The target is the acyl carrier protein from Saccharothrix.

Target sequence: MADDKRLAEDAEDLRELIADILELPVAEVTDDAHFIDELEVDSLSAMHIVINLEKRYGIKVTDEEFKAVDSFADVRELVAAKRGAGS

Starting minibinder sequence: SKLSESDKERLARKIRKRLKRYYEIRDYLRKKIREYREILDDLDDDDDDDDDDEDKRRKAAEYFRYYYKAYDRLERLIPKAERLLKRLQD

The predicted pose of the binder on its target:
Amino acid sequence: MADDKRLAEDAEDLRELIADILELPVAEVTDDAHFIDELEVDSLSAMHIVINLEKRYGIKVTDEEFKAVDSFADVRELVAAKRGAGS
Amino acid sequence: SKLSESDKERLARKIRKRLKRYYEIRDYLRKKIREYREILDDLDDDDDDDDDDEDKRRKAAEYFRYYYKAYDRLERLIPKAERLLKRLQD
């Protein structure tokens, strides 16, 4: 309950990270915008996102999890699950 | 047309940043390729040959090809970027 504001702030920090890696305006990285189909993210950029997620949050992203991610909402859920499990 | 010295410096900085990204991705790909090579080798040596092992082999081969294709592309991109950077500095 008291942490809903912190979760929202963490999610926006994550959106900024991803937008920076993709060199896109933050406003274009909407929750449901499809990375490949709408934002034209290539495989090297997608791998660079994973590298930076693992470094920034101290998490490990499996290949199955990586292939299942299509949008920012999926990344947010993935990071939240990995950090909650690590607690 | 000819590039000014300040234009050359700006372009060189962009290429250095891109190469740094490429080297990080290359290290990541080398680790993934090694990981899947080992998985496939272990599955080939396993005496217990059941249906789950065949599914695991198929998935591992798929990931190996995915990462190797990206690695192969990156190995072509890196020397092109390195040569361009060298020209801008000479």

All structures and binding effects described here are predicted by computation, not measured.

## Step 1: Positions 24, 36, 62 and 67

The binder takes four mutations: Glu24 to Asp, Tyr36 to Leu, Glu62 to Met and Tyr67 to Leu. Glu24 starts with a hydrogen bond to target His48 and a salt bridge to target Lys55. Both tyrosines hydrogen-bond to target Asp63, and Tyr67 also lies against target Met47. Glu62 has no lasting contact.

The variant scores far below the starting design, which remains the running best. No reliable complex is modelled. Leucine cannot replace the tyrosine hydroxyls and aspartate has less reach than glutamate, so lost polar contacts are a plausible cause.

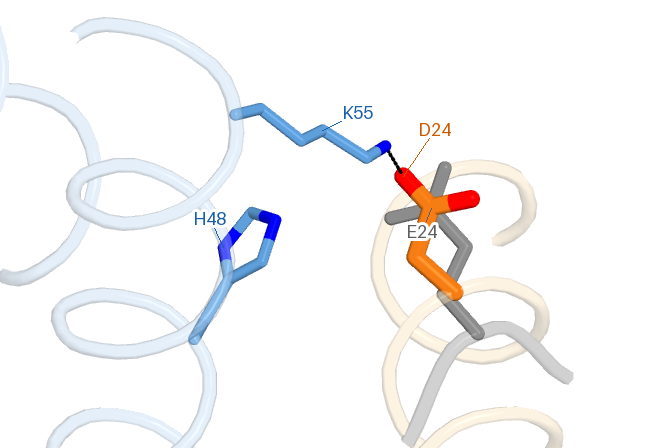
Binder Glu24 to Asp, with the old side chain in gray, the new one in orange, and target His48 and Lys55 in blue. These views use one predicted model apiece and draw its polar contacts as dashes; some don't hold up in repeat predictions, and the text doesn't count them.

## Step 2: Positions 21, 25, 62 and 63

The binder mutations are Arg21 to Met, Ile25 to Val, Glu62 to Asp and Tyr63 to Trp. Arg21 rests against target His48, Ile25 against target Leu44 and His48, and Tyr63 against target Asp63 and Lys67. Glu62 has no regular partner.

This set is predicted to be beneficial, and all four mutations enter the running best. Met21 stays on target His48, Val25 trades target Leu44 for Met47 and Ile51, and Trp63 adds target Phe66, while Asp62 remains unengaged. Better nonpolar packing may explain the gain, though no single mutation can be credited.

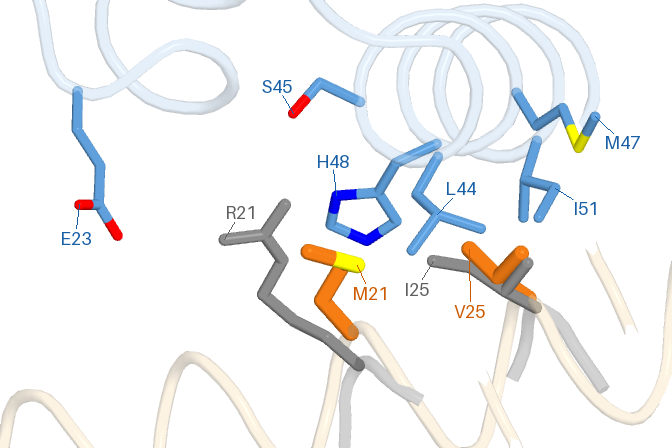
Binder Ile25 to Val and Arg21 to Met, with target residues including Leu44, Met47, His48 and Ile51.

## Step 3: Position 12

Ala12 to Thr changes a residue in the binder's first helix that has no persistent target contact. The mutation is predicted to be neutral and is not kept. Threonine does not engage the target either, which probably explains the result.

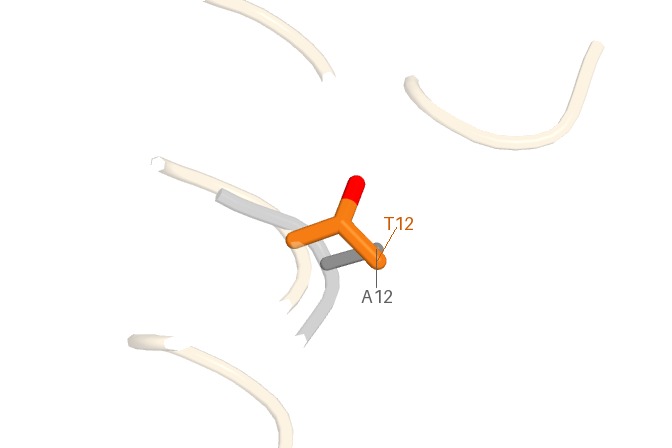
Binder Ala12 to Thr, with no target residue near enough to draw.

## Step 4: Positions 25, 36, 66 and 77

This step combines binder Val25 to Phe, Tyr36 to Phe, Tyr66 to Phe and Leu77 to Trp. Val25 sits among target Met47, His48 and Ile51, and Tyr36 bonds to target Asp63. Tyr66 covers target Ser43, Met47 and Phe66, while Leu77 grazes target Leu44.

The predicted effect is strongly negative, so the running best stands. The binder cannot be placed with confidence. Crowding at position 25 and the missing hydroxyl at 36 are both possible causes.

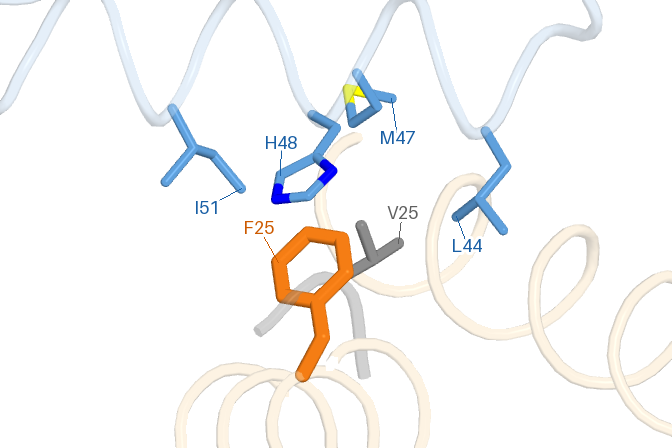
Binder Val25 to Phe beside target Leu44, Met47, His48 and Ile51.

## Step 5: Positions 36, 66, 67 and 74

The binder receives Tyr36 to Glu, Tyr66 to Asp, Tyr67 to His and Leu74 to Trp. Between them, the tyrosines contact target Ser43, Met47, Asp63 and Phe66, and Leu74 meets target Leu44.

The result is far inferior to the running best by the score and is dropped. Its bound geometry is uncertain, but replacing aromatic rings with acids probably sacrifices packing and brings repulsive charge near target Asp63.

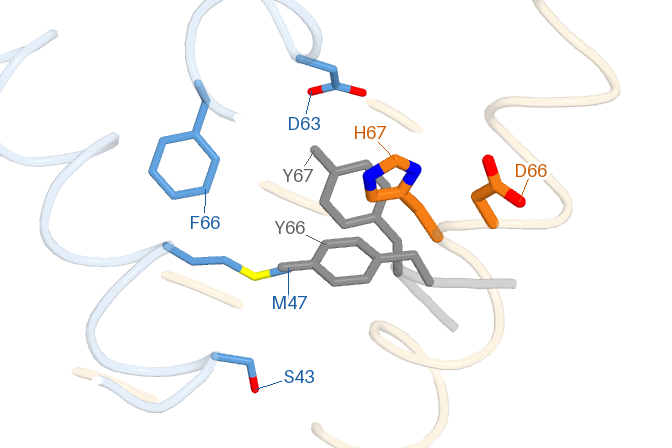
Binder Tyr67 to His and Tyr66 to Asp, with target Ser43, Met47, Asp63 and Phe66.

## Step 6: Position 36

Binder Tyr36 to Trp replaces a ring that lies against target Asp63 and hydrogen-bonds to it. The variant scores about level with the running best, and tyrosine stays.

Tryptophan preserves both interactions, probably because it too is an aromatic hydrogen-bond donor. Elsewhere, some packing is gained against target Leu44, His48 and Asp63, while binder Trp63 leaves target Phe66.

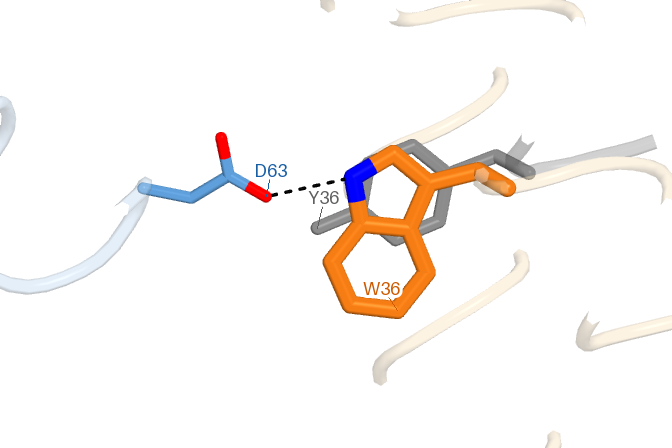
Binder Tyr36 to Trp next to target Asp63.

## Step 7: Positions 24, 36, 70 and 73

Here the binder carries Glu24 to Met, Tyr36 to Trp, Ala70 to Met and Arg73 to Gln. Glu24 pairs with target His48 and Lys55, Tyr36 with target Asp63, and Arg73 with target Asp42. Ala70 only skims target Ser43, Leu44 and Met47.

The combination is predicted to be deleterious and is set aside. Met24 meets target Ile51, Trp36 keeps its hydrogen bond, and Met70 settles against the residues alanine skimmed. Gln73 merely brushes target Ser43 and Leu44. Other contacts also shift, with binder Leu29 leaving target Met47. The added packing may not repay the salt bridges lost at positions 24 and 73.

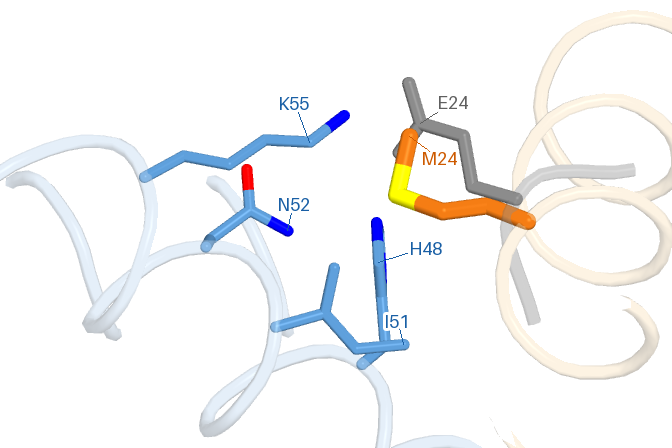
Binder Glu24 to Met, with target His48, Ile51, Asn52 and Lys55.

## Step 8: Position 70

Ala70 to Asn enlarges a residue in the binder's second helix that only just reaches target Ser43, Leu44 and Met47. The variant scores above the running best and replaces it.

Asn70 hydrogen-bonds to target Ser43 and rests against target Met47. Its short amide seems to suit a site where a hydroxyl borders a nonpolar surface.

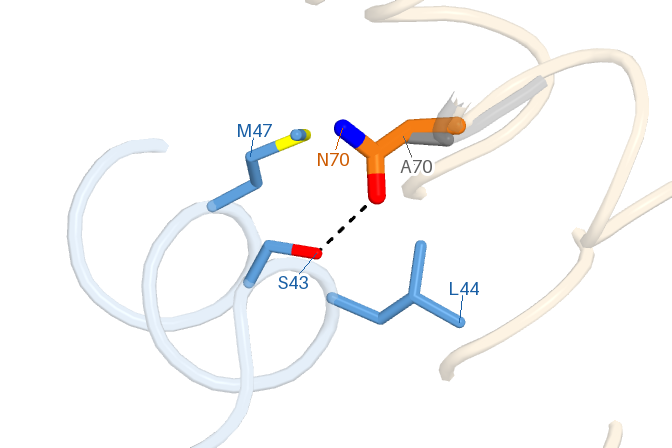
Binder Ala70 to Asn facing target Ser43, Leu44 and Met47.

## Step 9: Positions 21, 24, 67 and 70

The binder changes by Met21 to His, Glu24 to Phe, Tyr67 to Ile and Asn70 to Leu. Met21 touches target His48, and Glu24 bonds to target His48 and Lys55. Tyr67 and Asn70 share target Met47 and hydrogen-bond to target Asp63 and Ser43, respectively.

Together these are predicted to be strongly deleterious, and none is kept. His21 stays on target His48, Phe24 meets target Ile51, Leu70 covers target Ser43, Leu44 and Met47, and Ile67 scarcely reaches that methionine. Target Asp63 also loses its salt bridge to binder Lys32 and its packing with binder Tyr36. The broad loss of polar pairing is a likely cause.

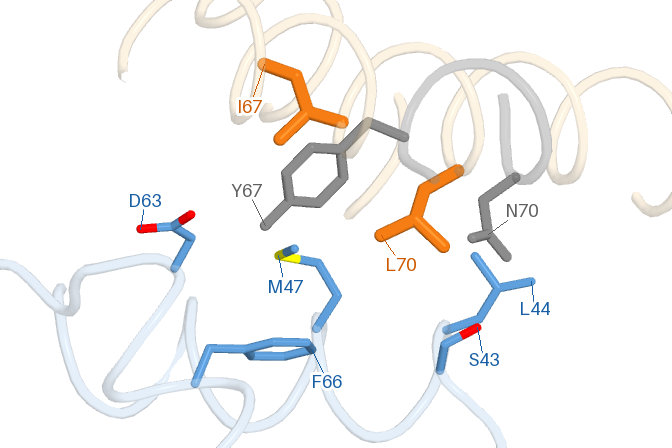
Binder Asn70 to Leu and Tyr67 to Ile, with target Ser43, Leu44, Met47, Asp63 and Phe66.

## Step 10: Positions 6, 51, 66 and 80

The binder mutations are Ser6 to Ala, Asp51 to Lys, Tyr66 to Phe and Lys80 to Leu. Of the old residues, only Tyr66 consistently meets the target, at Ser43, Met47 and Phe66.

The predicted effect is neutral, leaving the running best unchanged. Phenylalanine keeps the same partners, suggesting that the ring matters more than its hydroxyl, and the other new residues remain unengaged. Binder Asn70 loses its hydrogen bond to target Ser43, so that bond may not be the whole explanation for step 8.

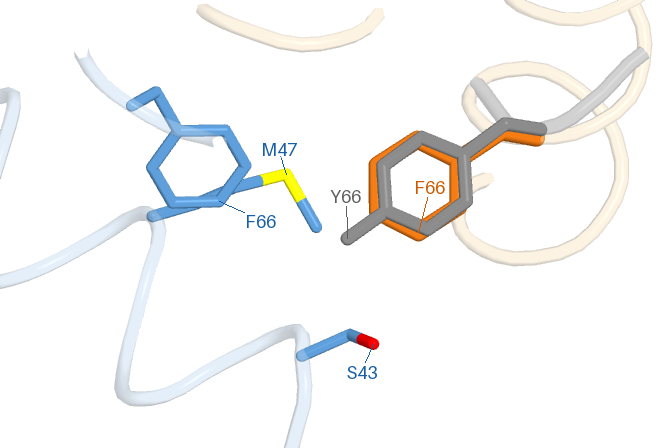
Binder Tyr66 to Phe against target Ser43, Met47 and Phe66.

## Step 11: Position 32

Binder Lys32 to Glu reverses the charge of a residue that forms a salt bridge with target Asp63. This variant scores far below the running best, and lysine is retained.

Glu32 places its negative charge close to that same aspartate. As this is the only mutation, turning attraction into repulsion is the likely explanation.

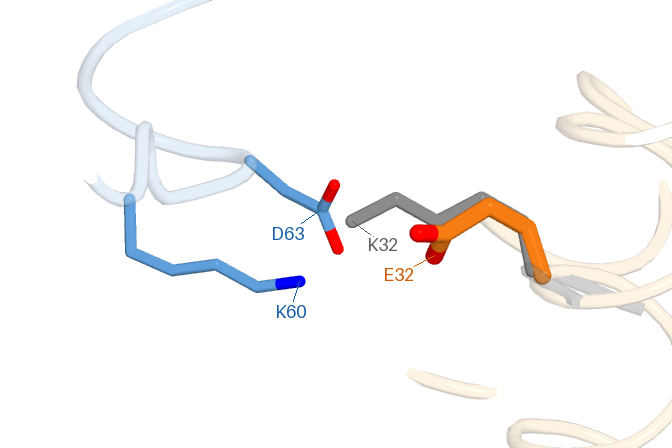
Binder Lys32 to Glu near target Lys60 and Asp63.

## Step 12: Positions 24, 29, 36 and 63

This step joins binder Glu24 to Arg, Leu29 to Tyr, Tyr36 to Phe and Trp63 to Tyr. Glu24 engages target His48 and Lys55, Leu29 touches target Met47, Tyr36 bonds to target Asp63, and Trp63 spans target Asp63, Phe66 and Lys67.

By the score, the design is much inferior to the running best and is discarded. No dependable arrangement of the chains emerges. Arg24 might repel target Lys55, Tyr29 might crowd target Met47, and Phe36 lacks a side-chain donor, but these effects cannot be separated.

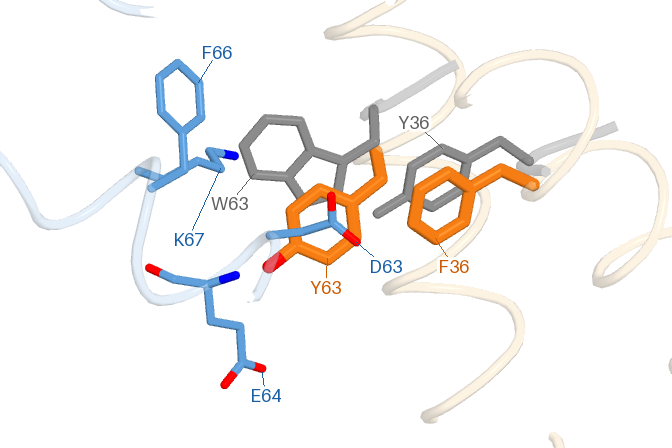
Binder Trp63 to Tyr and Tyr36 to Phe, with target Asp63, Glu64, Phe66 and Lys67.

## Step 13: Positions 24, 25, 36 and 73

The binder takes Glu24 to Pro, Val25 to Ile, Tyr36 to Asn and Arg73 to Leu. Glu24 and Arg73 form salt bridges with target Lys55 and Asp42, respectively. Val25 contacts target Met47, His48 and Ile51, and Tyr36 bonds to target Asp63.

The predicted effect is negative, and the running best holds. Ile25 adds target Leu44, but Pro24, Asn36 and Leu73 make only glancing contact with the target. Lost polar interactions probably outweigh the extra packing, and proline may also strain the helix.

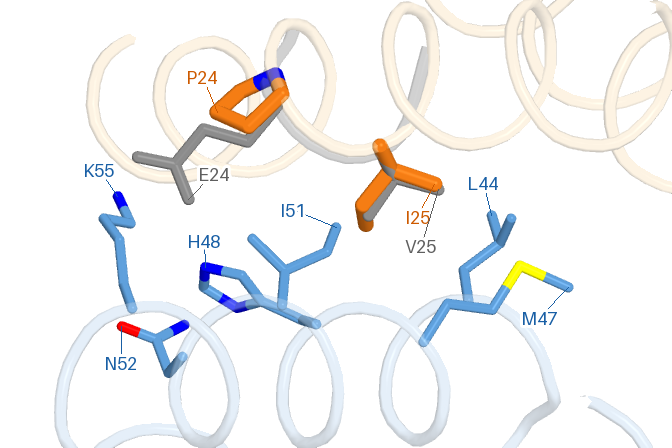
Binder Val25 to Ile and Glu24 to Pro, with target residues including Leu44, Met47, His48, Ile51 and Lys55.

## Step 14: Position 29

Binder Leu29 to Met exchanges one nonpolar side chain for another against target Met47. The mutation is predicted to be strongly deleterious, so leucine stays.

Met29 still touches target Met47, but binder Tyr66 and Asn70 no longer do, while binder Leu74 gains target Leu44. Branched leucine may help seat both helices around the target methionine, although these shifts do not clearly explain so large a drop.

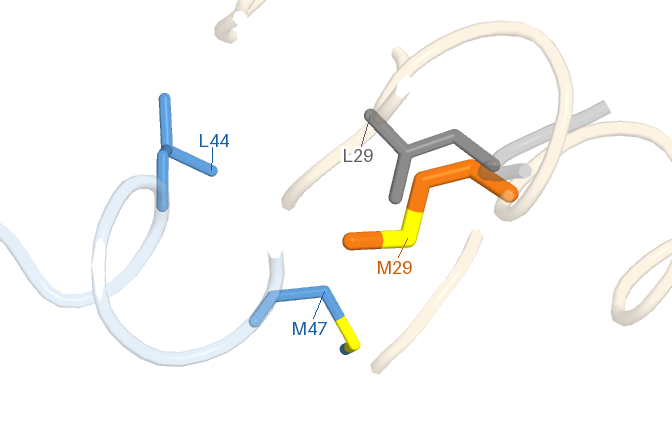
Binder Leu29 to Met beside target Leu44 and Met47.

## Step 15: Position 72

Asp72 to Arg reverses a charge on the binder's second helix, at a residue with no regular target partner. The design scores about the same as the running best and is not adopted. Arg72 finds no partner either, suggesting that charge matters little here.

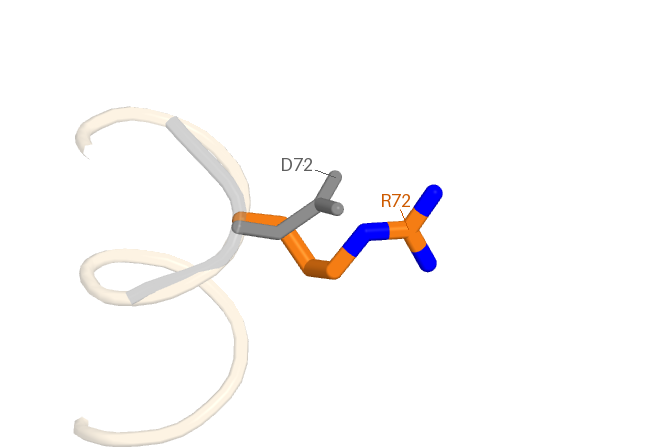
Binder Asp72 to Arg, with no target residue close enough to show.

## Step 16: Position 66

Binder Tyr66 to Trp enlarges the ring lying against target Ser43, Met47 and Phe66. The predicted effect is neutral, and the running best keeps tyrosine. Tryptophan contacts the same residues, as phenylalanine does in step 10, so the site appears to accept different aromatic rings.

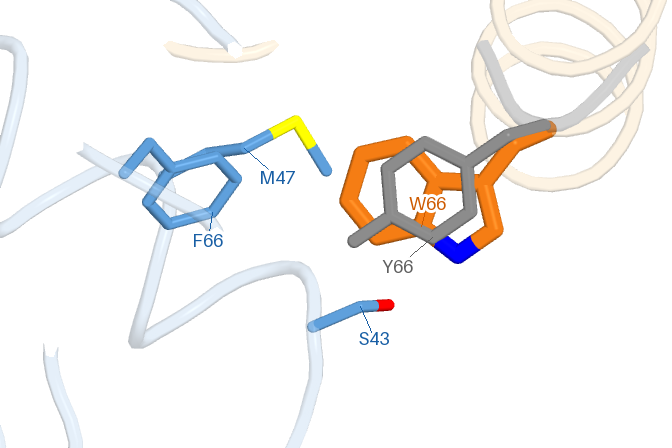
Binder Tyr66 to Trp, with target Ser43, Met47 and Phe66.

## Step 17: Position 67

Binder Tyr67 to Ile, now on its own, replaces a ring that contacts target Met47 and Asp63 and hydrogen-bonds to the latter. The variant scores below the running best and is not kept.

Ile67 makes no sustained target contact, probably because it is too short. Binder Trp63 gains a hydrogen bond to target Asp63 and binder Met21 reaches target Leu44, but binder Tyr66 leaves target Phe66. The new contacts apparently do not make up for the losses.

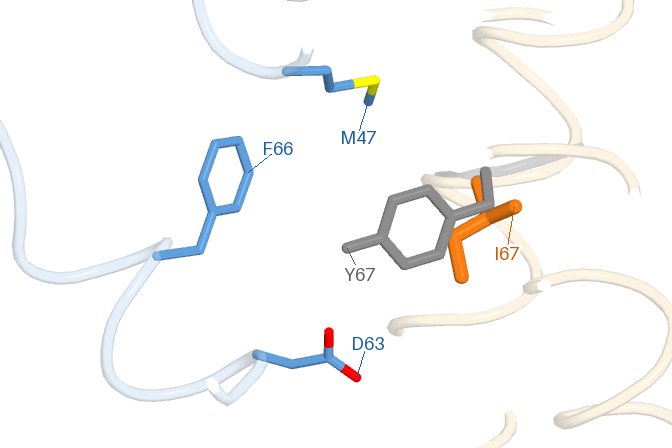
Binder Tyr67 to Ile near target Met47, Asp63 and Phe66.

## The best design and what the target favors

The best design overall comes from step 8 and scores above the start. It carries Arg21 to Met, Ile25 to Val, Glu62 to Asp, Tyr63 to Trp and Ala70 to Asn, and its interface is predicted with confidence.

Final sequence: SKLSESDKERLARKIRKRLKMYYEVRDYLRKKIREYREILDDLDDDDDDDDDDEDKRRKAADWFRYYYKNYDRLERLIPKAERLLKRLQD

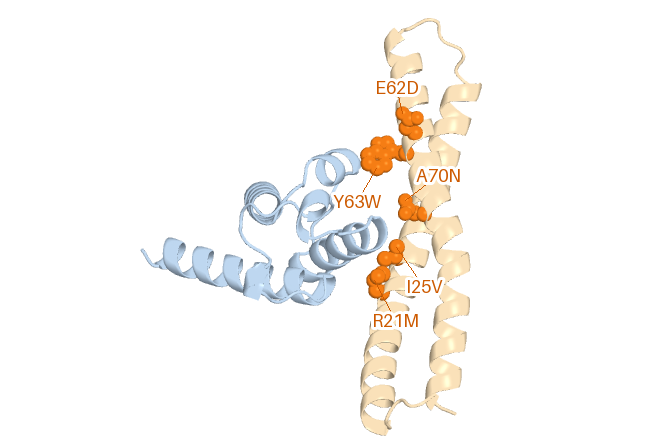
The final complex, with the target in pale blue, the binder in pale orange, and side chains that differ from the start as orange spheres.

The predictions favor a closely fitted, largely nonpolar surface around target Met47, built from binder Val25, Tyr28, Leu29, Tyr66 and Tyr67. Shape matters: position 29 strongly prefers leucine to methionine, and 67 prefers tyrosine to isoleucine, whereas 66 accepts tyrosine, phenylalanine or tryptophan. Binder Met21 against target His48 and Trp63 against target Phe66 extend this surface, though they and Val25 are supported only as part of a group. At binder position 70, beside target Ser43, asparagine is favored over alanine.

Around this core, the predictions favor complementary polar partners. Target Asp63 is best met by a positive charge at binder position 32 and aromatic hydrogen-bond donors at 36 and 67. Binder Glu24, facing target His48 and Lys55, and binder Arg73, facing target Asp42, also appear worth keeping, although neither is mutated alone. The changes to avoid are placing an acid beside target Asp63, disturbing the fit around target Met47, and giving up paired polar contacts for nonpolar bulk.